# Nanobody edits against a glycosyl-hydrolase 97 N-terminal domain-containing protein

The target was a glycosyl-hydrolase 97 N-terminal domain-containing protein from Flavobacteriales.

Target sequence: MRPLLLAPLVVLVACSGAKDVPLAEWNSPFSVQAASIENDTLNVTVQYGGGFREHAFRLVADEAATKSLPRQLPIRIEHESNGDMGRALIAEERAFDLRHLRDPSQGRIVLHLTGWDSPLEYVYLQ

Starting nanobody (numbered sequentially along the chain): QVQLQESGGGLVQAGGSLTLSCAVSGLTFSNYVMGWFRQAPGKEREFVAAINIASGITYYTDSVKGRFTISRDNAKNTVFLQMNSLKPEDTAVYYCAAQPGDPKKLRFTVDAFAYWGQGTQVTVSS

The predicted pose of the binder on its target:
Amino acid sequence: MRPLLLAPLVVLVACSGAKDVPLAEWNSPFSVQAASIENDTLNVTVQYGGGFREHAFRLVADEAATKSLPRQLPIRIEHESNGDMGRALIAEERAFDLRHLRDPSQGRIVLHLTGWDSPLEYVYLQ
Amino acid sequence: QVQLQESGGGLVQAGGSLTLSCAVSGLTFSNYVMGWFRQAPGKEREFVAAINIASGITYYTDSVKGRFTISRDNAKNTVFLQMNSLKPEDTAVYYCAAQPGDPKKLRFTVDAFAYWGQGTQVTVSS
Repeated sequence: MRPLLLAPLVVLVACSGAKDVPLAEWNSPFSVQAASIENDTLNVTVQYGGGFREHAFRLVADEAATKSLPRQLPIRIEHESNGDMGRALIAEERAFDLRHLRDPSQGRIVLHLTGWDSPLEYVYLQ
Repeated sequence: QVQLQESGGGLVQAGGSLTLSCAVSGLTFSNYVMGWFRQAPGKEREFVAAINIASGITYYTDSVKGRFTISRDNAKNTVFLQMNSLKPEDTAVYYCAAQPGDPKKLRFTVDAFAYWGQGTQVTVSS
């Protein structure tokens, strides 16, 4: 049997700060530059600061739609920078599936996106 | 040969207005994002505003939102910057610049713009 080589390992590891990405808070600043609906997709152009990490965006509906006809539903987009300290201005297209927001009793719903002045009409039944 | 030619700079009193123009030749205008940058004495060149020529979507740095409007005339291959409510802090050399359009992601940094004009001076007196 060949002898196992045991090299002495002196590990002088300073506890360097782990390169942990901070826990997501979903409150990073951004603005909406364009928004439109095509079929079941909300297309949004977002503008934000960054340049060094991937950013995340999610669509959130705050509360149930109103009882008006057509129903009115407030929505917002939340931004997570993942700790990106970059200062470049970036513009990016993002797409969100709207099918989970459908009112099954109606053929359409009006979405009110925070940061966008125009109501967005989502028509899914004719 | 690509040329960007700024005009319309000058001296204006605080609270006044001024329109800059940028005539563009030697490129397919609709394939570009056109932008304005500015450089005050002793400062770095900074992004002001941009317009995607194909889509018409506009972008602004925070300090000029609500006061400056970027626009285009596609028939004349010309970009405009309407500057209202001018402040002494707006005093700078203003540069027109061009970046190839990317419908997914755009960066508004000096290094992302391939073509530059020679600049036009804007001076806002108190």

All structures and changes in binding described here were predicted by computation, and none was measured experimentally.

## CDR3 and the target strand

Trial 1, I57V+R107K+F108Y, came out far behind the starting design in the prediction. Originally, binder Ile57 in CDR2 rested on target Gln33 and Ala34. In CDR3, Arg107 grazed target Leu89 and Ile90, while Phe108 formed a backbone hydrogen bond with Leu89 and packed against Leu89 and Ala91. The variant could not be placed reliably, so these chemically modest edits could not be judged separately.

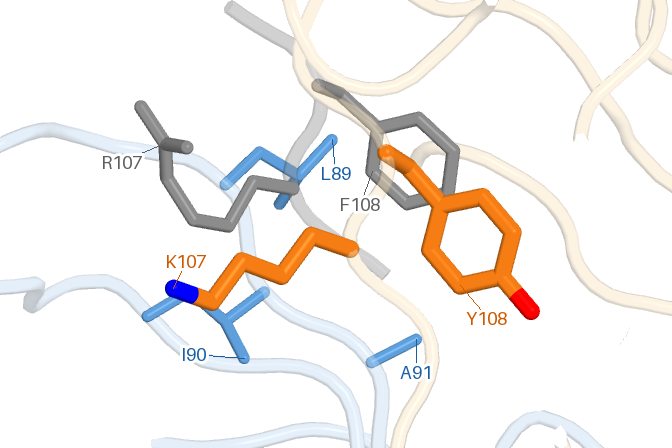
F108Y and R107K beside target Leu89, Ile90 and Ala91, with old side chains in gray, new ones in orange and target residues in blue. Throughout, dashed lines are the polar contacts of just the one model drawn; only those that persist from model to model count as bonds in the text.

In trial 2, A54K+K105I+A114D came out ahead in the prediction and became the current lead. Binder Lys105 had lain against target Ile90 and Glu92, whereas isoleucine touched only Glu92. Its branched side chain favors extended backbones and may have suited pairing with the target strand. Binder positions 54 and 114 made no lasting contact before or after, and no single edit could be credited.

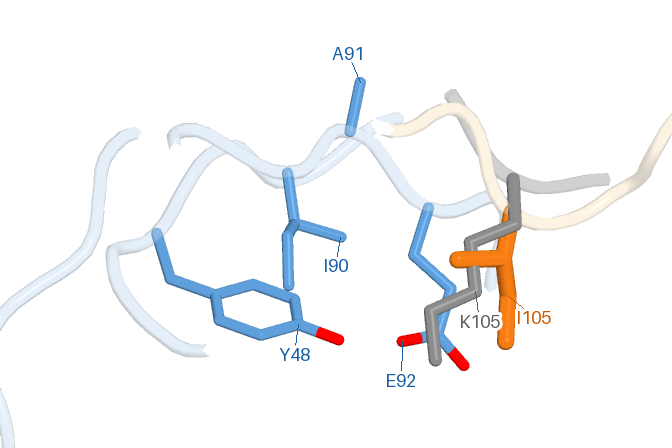
K105I with target Tyr48, Ile90, Ala91 and Glu92.

N31L+L106I+A112S, in trial 3, fell far behind the current lead in the prediction. Binder residue 106 kept its backbone hydrogen bond to target Ala91, and neither position 31 in CDR1 nor 112 in CDR3 engaged the target steadily. The contacts did not explain the loss.

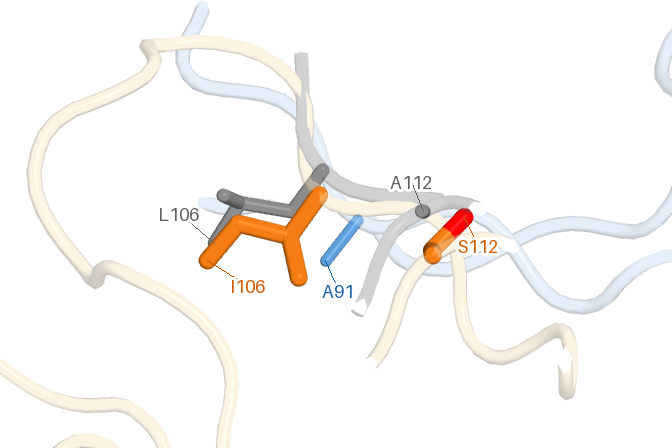
L106I and A112S, shown with target Ala91.

Trial 4 tested N31L+M34I+L106I, which the prediction also put far behind. Binder Ile106 again bonded to target Ala91 and the two CDR1 positions stayed out of contact, but binder Tyr59 lost its packing on target Thr45. With both N31L and L106I shared with the previous trial, either remained a suspect.

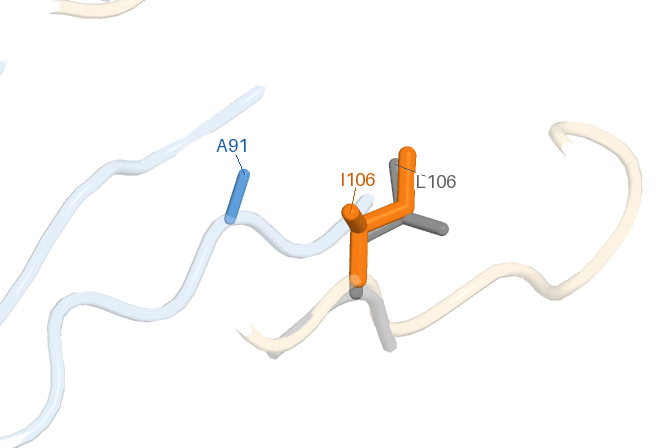
L106I next to target Ala91.

In trial 5, I57E+L106Y+F108Y came out far behind, with no dependable predicted binding mode. Glutamate put a charge where binder Ile57 had packed on target Gln33 and Ala34, and the tyrosines enlarged both residues that had bonded to the backbone of target Ala91 and Leu89. Either kind of change might have disturbed the fit.

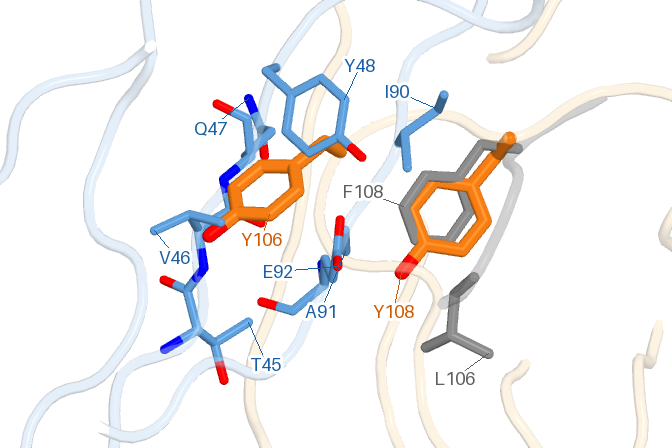
L106Y and F108Y overlaid on the earlier design's pose, with target Thr45 to Tyr48 and Ile90 to Glu92.

The CDR3 edits of trial 6, L106Y+R107L+T109V, ended far behind in the prediction. Binder Tyr106 kept the backbone bond to target Ala91 and added packing there. Leu107 brushed target Leu89 and Ile90 as arginine had, and Val109 sat on target Ala88 like the threonine before it. Binder Tyr60 also gained a backbone hydrogen bond to target Gln47, so lost contacts could not account for the result.

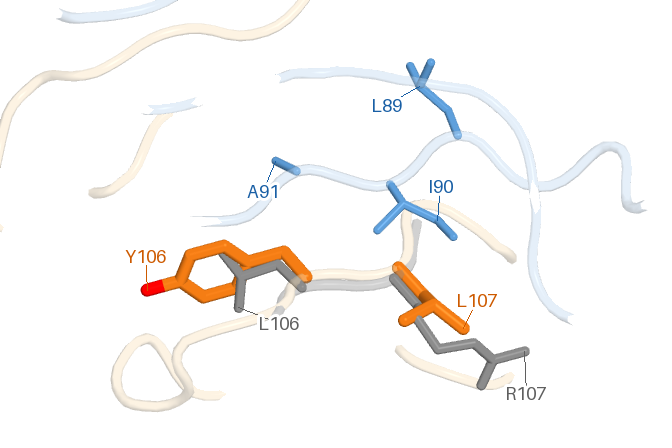
L106Y and R107L near target Leu89, Ile90 and Ala91.

With P103K+L106I+A112S, trial 7 came out ahead in the prediction, and all three edits were carried forward. Binder Pro103 had made no steady contact, whereas lysine just reached target Glu93, perhaps offering a weak charge attraction. Ile106 retained the bond to target Ala91, and Ser112 stayed clear of the target. This variant differed from trial 3 only in having Asn31 and Lys103, suggesting that N31L had hurt, that P103K helped, or both.

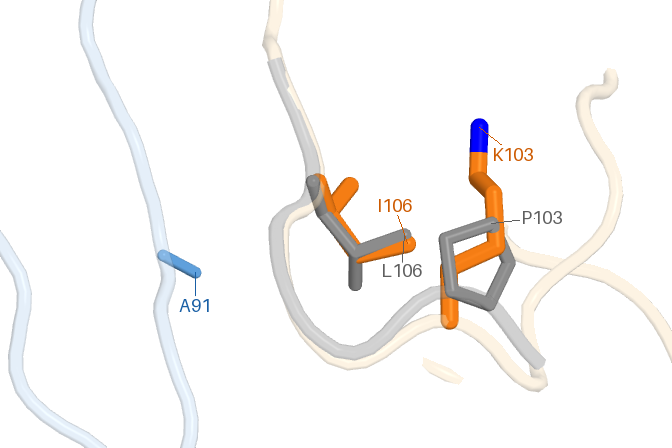
L106I and P103K, shown with target Ala91.

## CDR2 and the adjoining CDR3 contacts

Trial 8, Y59W+K104H+T109V, came out behind the current lead in the prediction. Binder Trp59 kept tyrosine's contacts with target Gln33 and Ala91 and added Gln47. His104 preserved the backbone bond to target Glu93 and made another hydrogen bond to it, while Val109 pressed more closely on target Ala88. However, binder Ile57 lost contact with target Ala34, possibly because the larger ring nearby shifted CDR2.

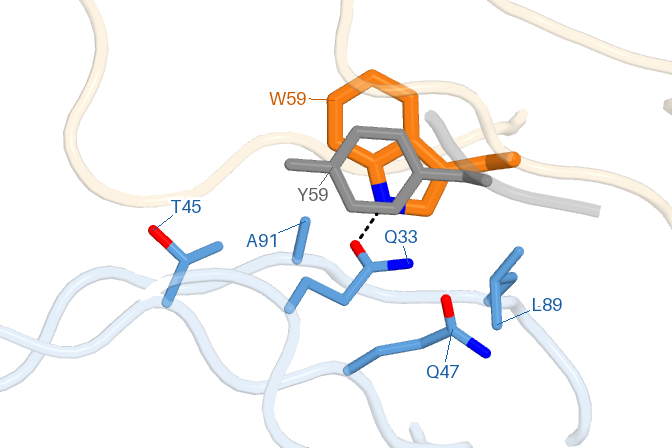
Y59W among target Gln33, Thr45, Gln47, Leu89 and Ala91.

In trial 9, the prediction placed Y59F+I106D+T109K far behind and gave no trustworthy complex. Binder Tyr59, which had packed on target Gln33 and Ala91, lost only its hydroxyl. The other edits introduced charges where Ile106 had paired with target Ala91 and Thr109 had skimmed Ala88. Aspartate is a poor strand former, making it a plausible but unproven cause.

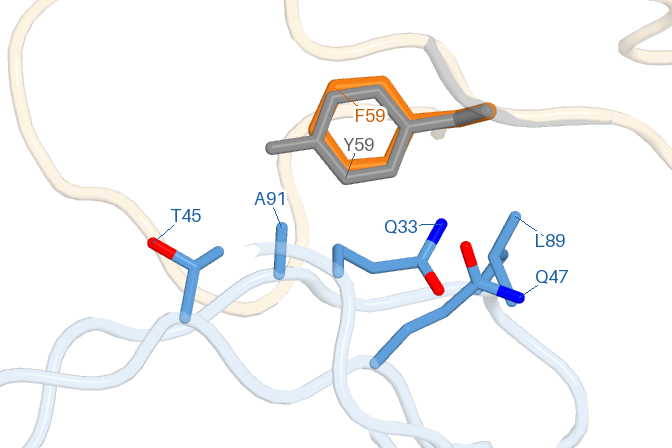
Y59F laid onto the earlier design's pose, with target Gln33, Thr45, Gln47, Leu89 and Ala91.

M34I+Y59G+P100R came out ahead in the prediction in trial 10 and became the current lead. Glycine gave up binder Tyr59's packing on target Gln33 and Ala91, leaving only light contact with Gln47 and Leu89, and binder framework residue Phe47 lost its packing on Leu89. In exchange, binder Ile57 packed on target Thr45 and Thr58 made a backbone hydrogen bond to target Gln47. Removing the ring may have let CDR2 settle closer, although binder Ile34 and Arg100, out of contact like their predecessors, could have contributed indirectly.

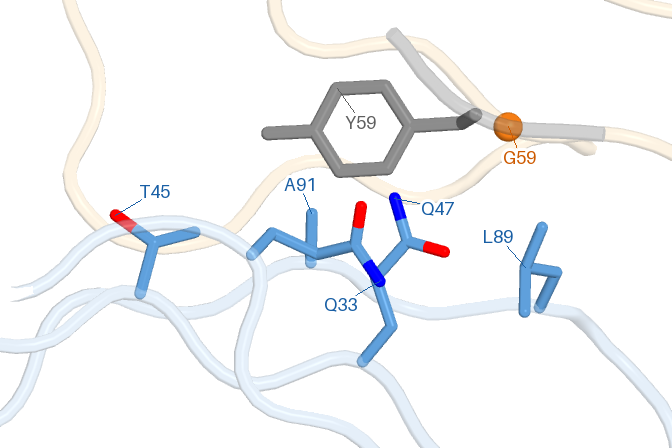
Y59G with target Gln33, Thr45, Gln47, Leu89 and Ala91.

Trial 11 applied K104L+I106L+F108G and came out far behind in the prediction, without a credible placement. The three binder positions had formed backbone bonds with target Glu93, Ala91 and Leu89, respectively. Glycine removed the ring that covered Leu89 and Ala91 and added flexibility, which may have loosened the pairing.

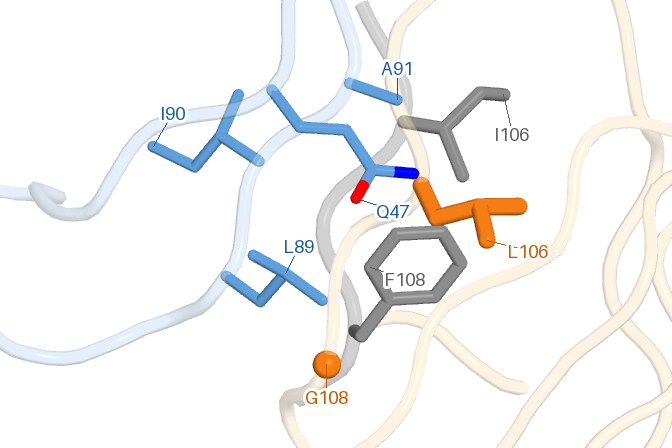
I106L and F108G superimposed on the earlier design's pose, beside target Gln47, Leu89, Ile90 and Ala91.

For I57V+G59Y+R107L, in trial 12, the predicted result was far behind the current lead. The restored binder Tyr59 packed on target Gln33, Thr45 and Ala91, and binder Phe47 returned to target Leu89, with Leu107 still only grazing Leu89 and Ile90. The shorter Val57 kept target Gln33 but lost Thr45, and binder Thr58 lost its bond to target Gln47. This largely reversed the rearrangement of trial 10, consistent with those CDR2 contacts being worth more than the ring's.

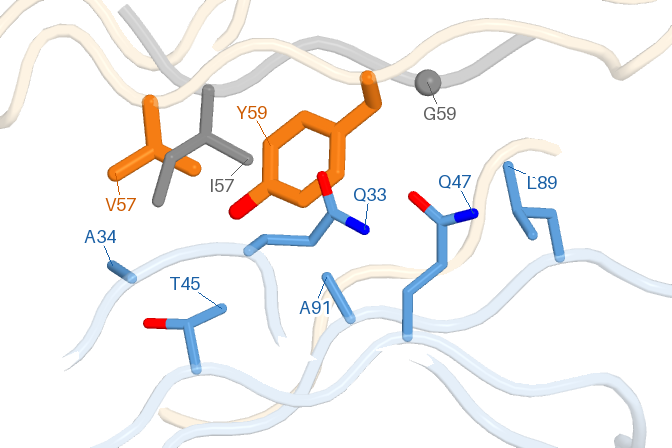
G59Y and I57V with target Gln33, Ala34, Thr45, Gln47, Leu89 and Ala91.

In trial 13, I57L+I106V+F108G came out far behind, and its predicted position on the target was uncertain. Leucine altered the branching of binder residue 57, which had packed on target Gln33 and Thr45, and valine shortened the residue bonded to target Ala91. As in trial 11, removal of the Phe108 ring was a likely contributor, though not tested alone.

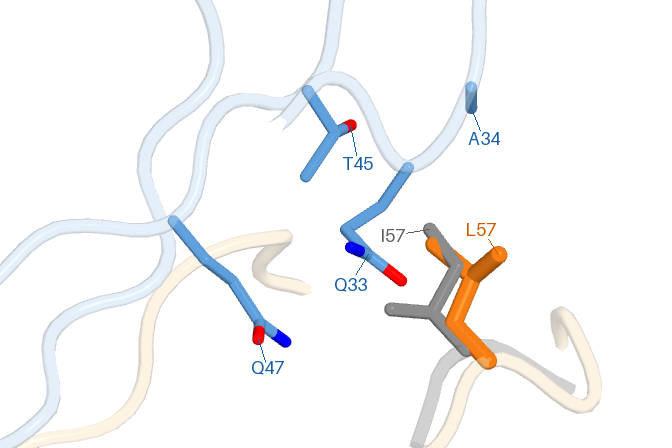
I57L placed on the earlier design's pose, near target Gln33, Ala34, Thr45 and Gln47.

## Side chains along the paired strand

G59S+I106M+F108L left trial 14 far behind in the prediction. Binder Met106 and Leu108 kept their backbone bonds, but leucine packed only on target Leu89, no longer on Ala91. Ser59 packed on target Gln33 and hydrogen-bonded to it and Gln47. Around it, binder Ile57 moved from target Gln33 to Glu93, Tyr60 bonded to Gln33, Phe47 regained Leu89, and Thr58 lost its bond to Gln47. The new polar contacts apparently did not make up for a displaced CDR2 and reduced nonpolar cover.

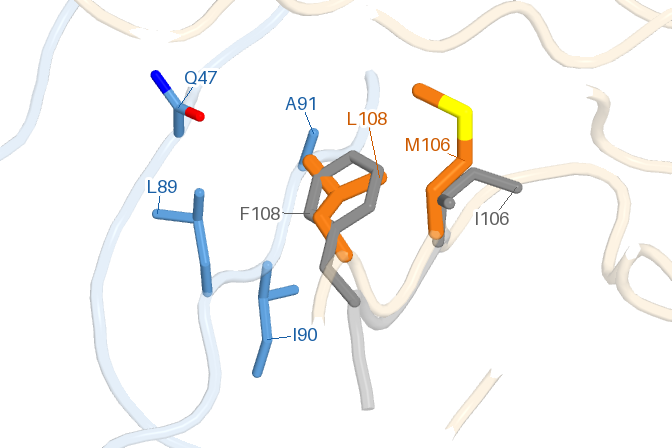
F108L and I106M beside target Gln47, Leu89, Ile90 and Ala91.

Trial 15, T58I+K104Q+I105R, came out far behind in the prediction as well. Binder Ile58 and Gln104 retained the backbone bonds to target Gln47 and Glu93. Where Ile105 had touched only target Glu92, arginine packed on Ile90 and Glu92 and formed salt bridges with target Glu54 and Glu92. It also approached target Arg94, so repulsion may have offset those gains, although the other edits could have been responsible.

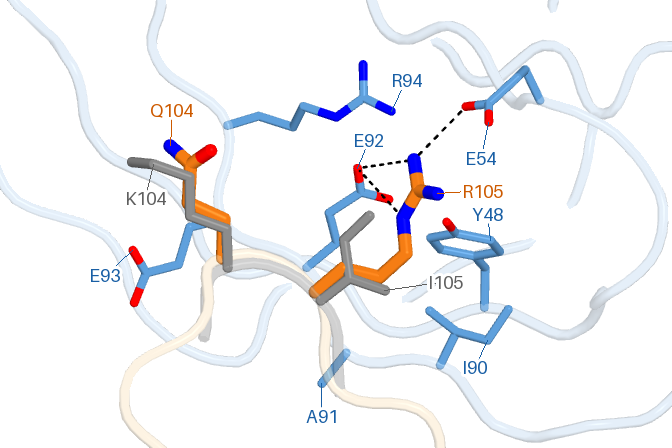
I105R and K104Q with target Tyr48, Glu54 and Ile90 to Arg94.

In trial 16, the prediction put I105K+I106L+F108L far behind the current lead. Binder Lys105 regained packing on target Ile90 alongside Glu92, and Leu106 kept its bond to Ala91. Binder Phe47 touched target Leu89, and Arg107 packed on target Gly51 and hydrogen-bonded to its backbone. Leu108 still paired with target Leu89 but again failed to reach Ala91, a shortfall that may have mattered in both F108L variants.

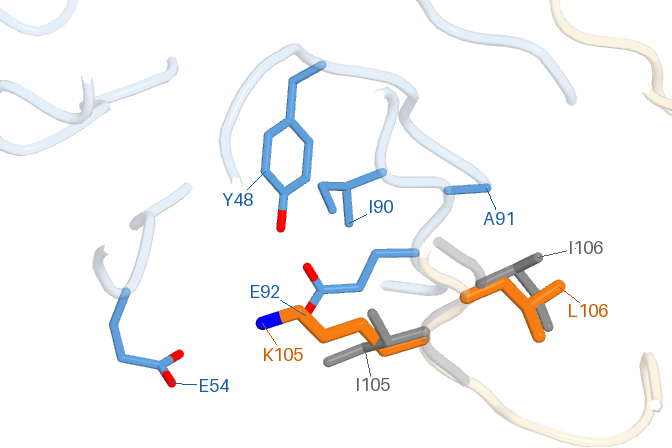
I105K and I106L near target Tyr48, Glu54, Ile90, Ala91 and Glu92.

## The interface as a whole

The best design was that of trial 10, carrying M34I+A54K+Y59G+P100R+P103K+K105I+L106I+A112S+A114D. It came out far ahead of the start in the prediction, with a confidently modelled interface.

Final nanobody: QVQLQESGGGLVQAGGSLTLSCAVSGLTFSNYVIGWFRQAPGKEREFVAAINIKSGITGYTDSVKGRFTISRDNAKNTVFLQMNSLKPEDTAVYYCAAQRGDKKIIRFTVDSFDYWGQGTQVTVSS

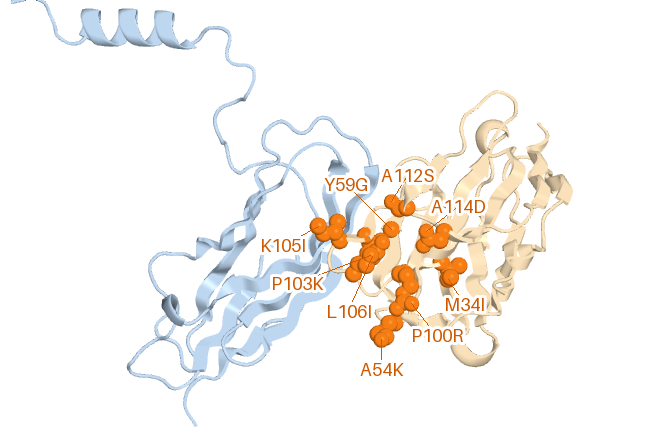
The whole final complex, with the target in pale blue, the binder in pale orange and side chains that differ from the start as orange spheres.

The predictions favored a CDR3 that paired with the target strand through backbone hydrogen bonds, from binder Lys104 to Glu93, Ile106 to Ala91 and Phe108 to Leu89. Along it, they favored branched, nonpolar isoleucines at 105 and 106 and a phenylalanine ring at 108 spanning target Leu89 and Ala91. In CDR2, they favored Ile57 on target Gln33 and Thr45, with glycine at 59 apparently leaving room for the Thr58 backbone to bond to target Gln47.

Every variant that replaced binder Ile57, Lys104, Arg107, Phe108 or Thr109 came out behind, as did those with leucine at 31, aspartate or tyrosine at 106, or a positive charge reintroduced at 105. Because edits always came in groups, these were cautions and not separate verdicts. Added bulk, hydrogen bonds and salt bridges did not reliably improve predicted binding, and the predictions favored preserving the strand pairing and the close fit of CDR2 over accumulating contacts.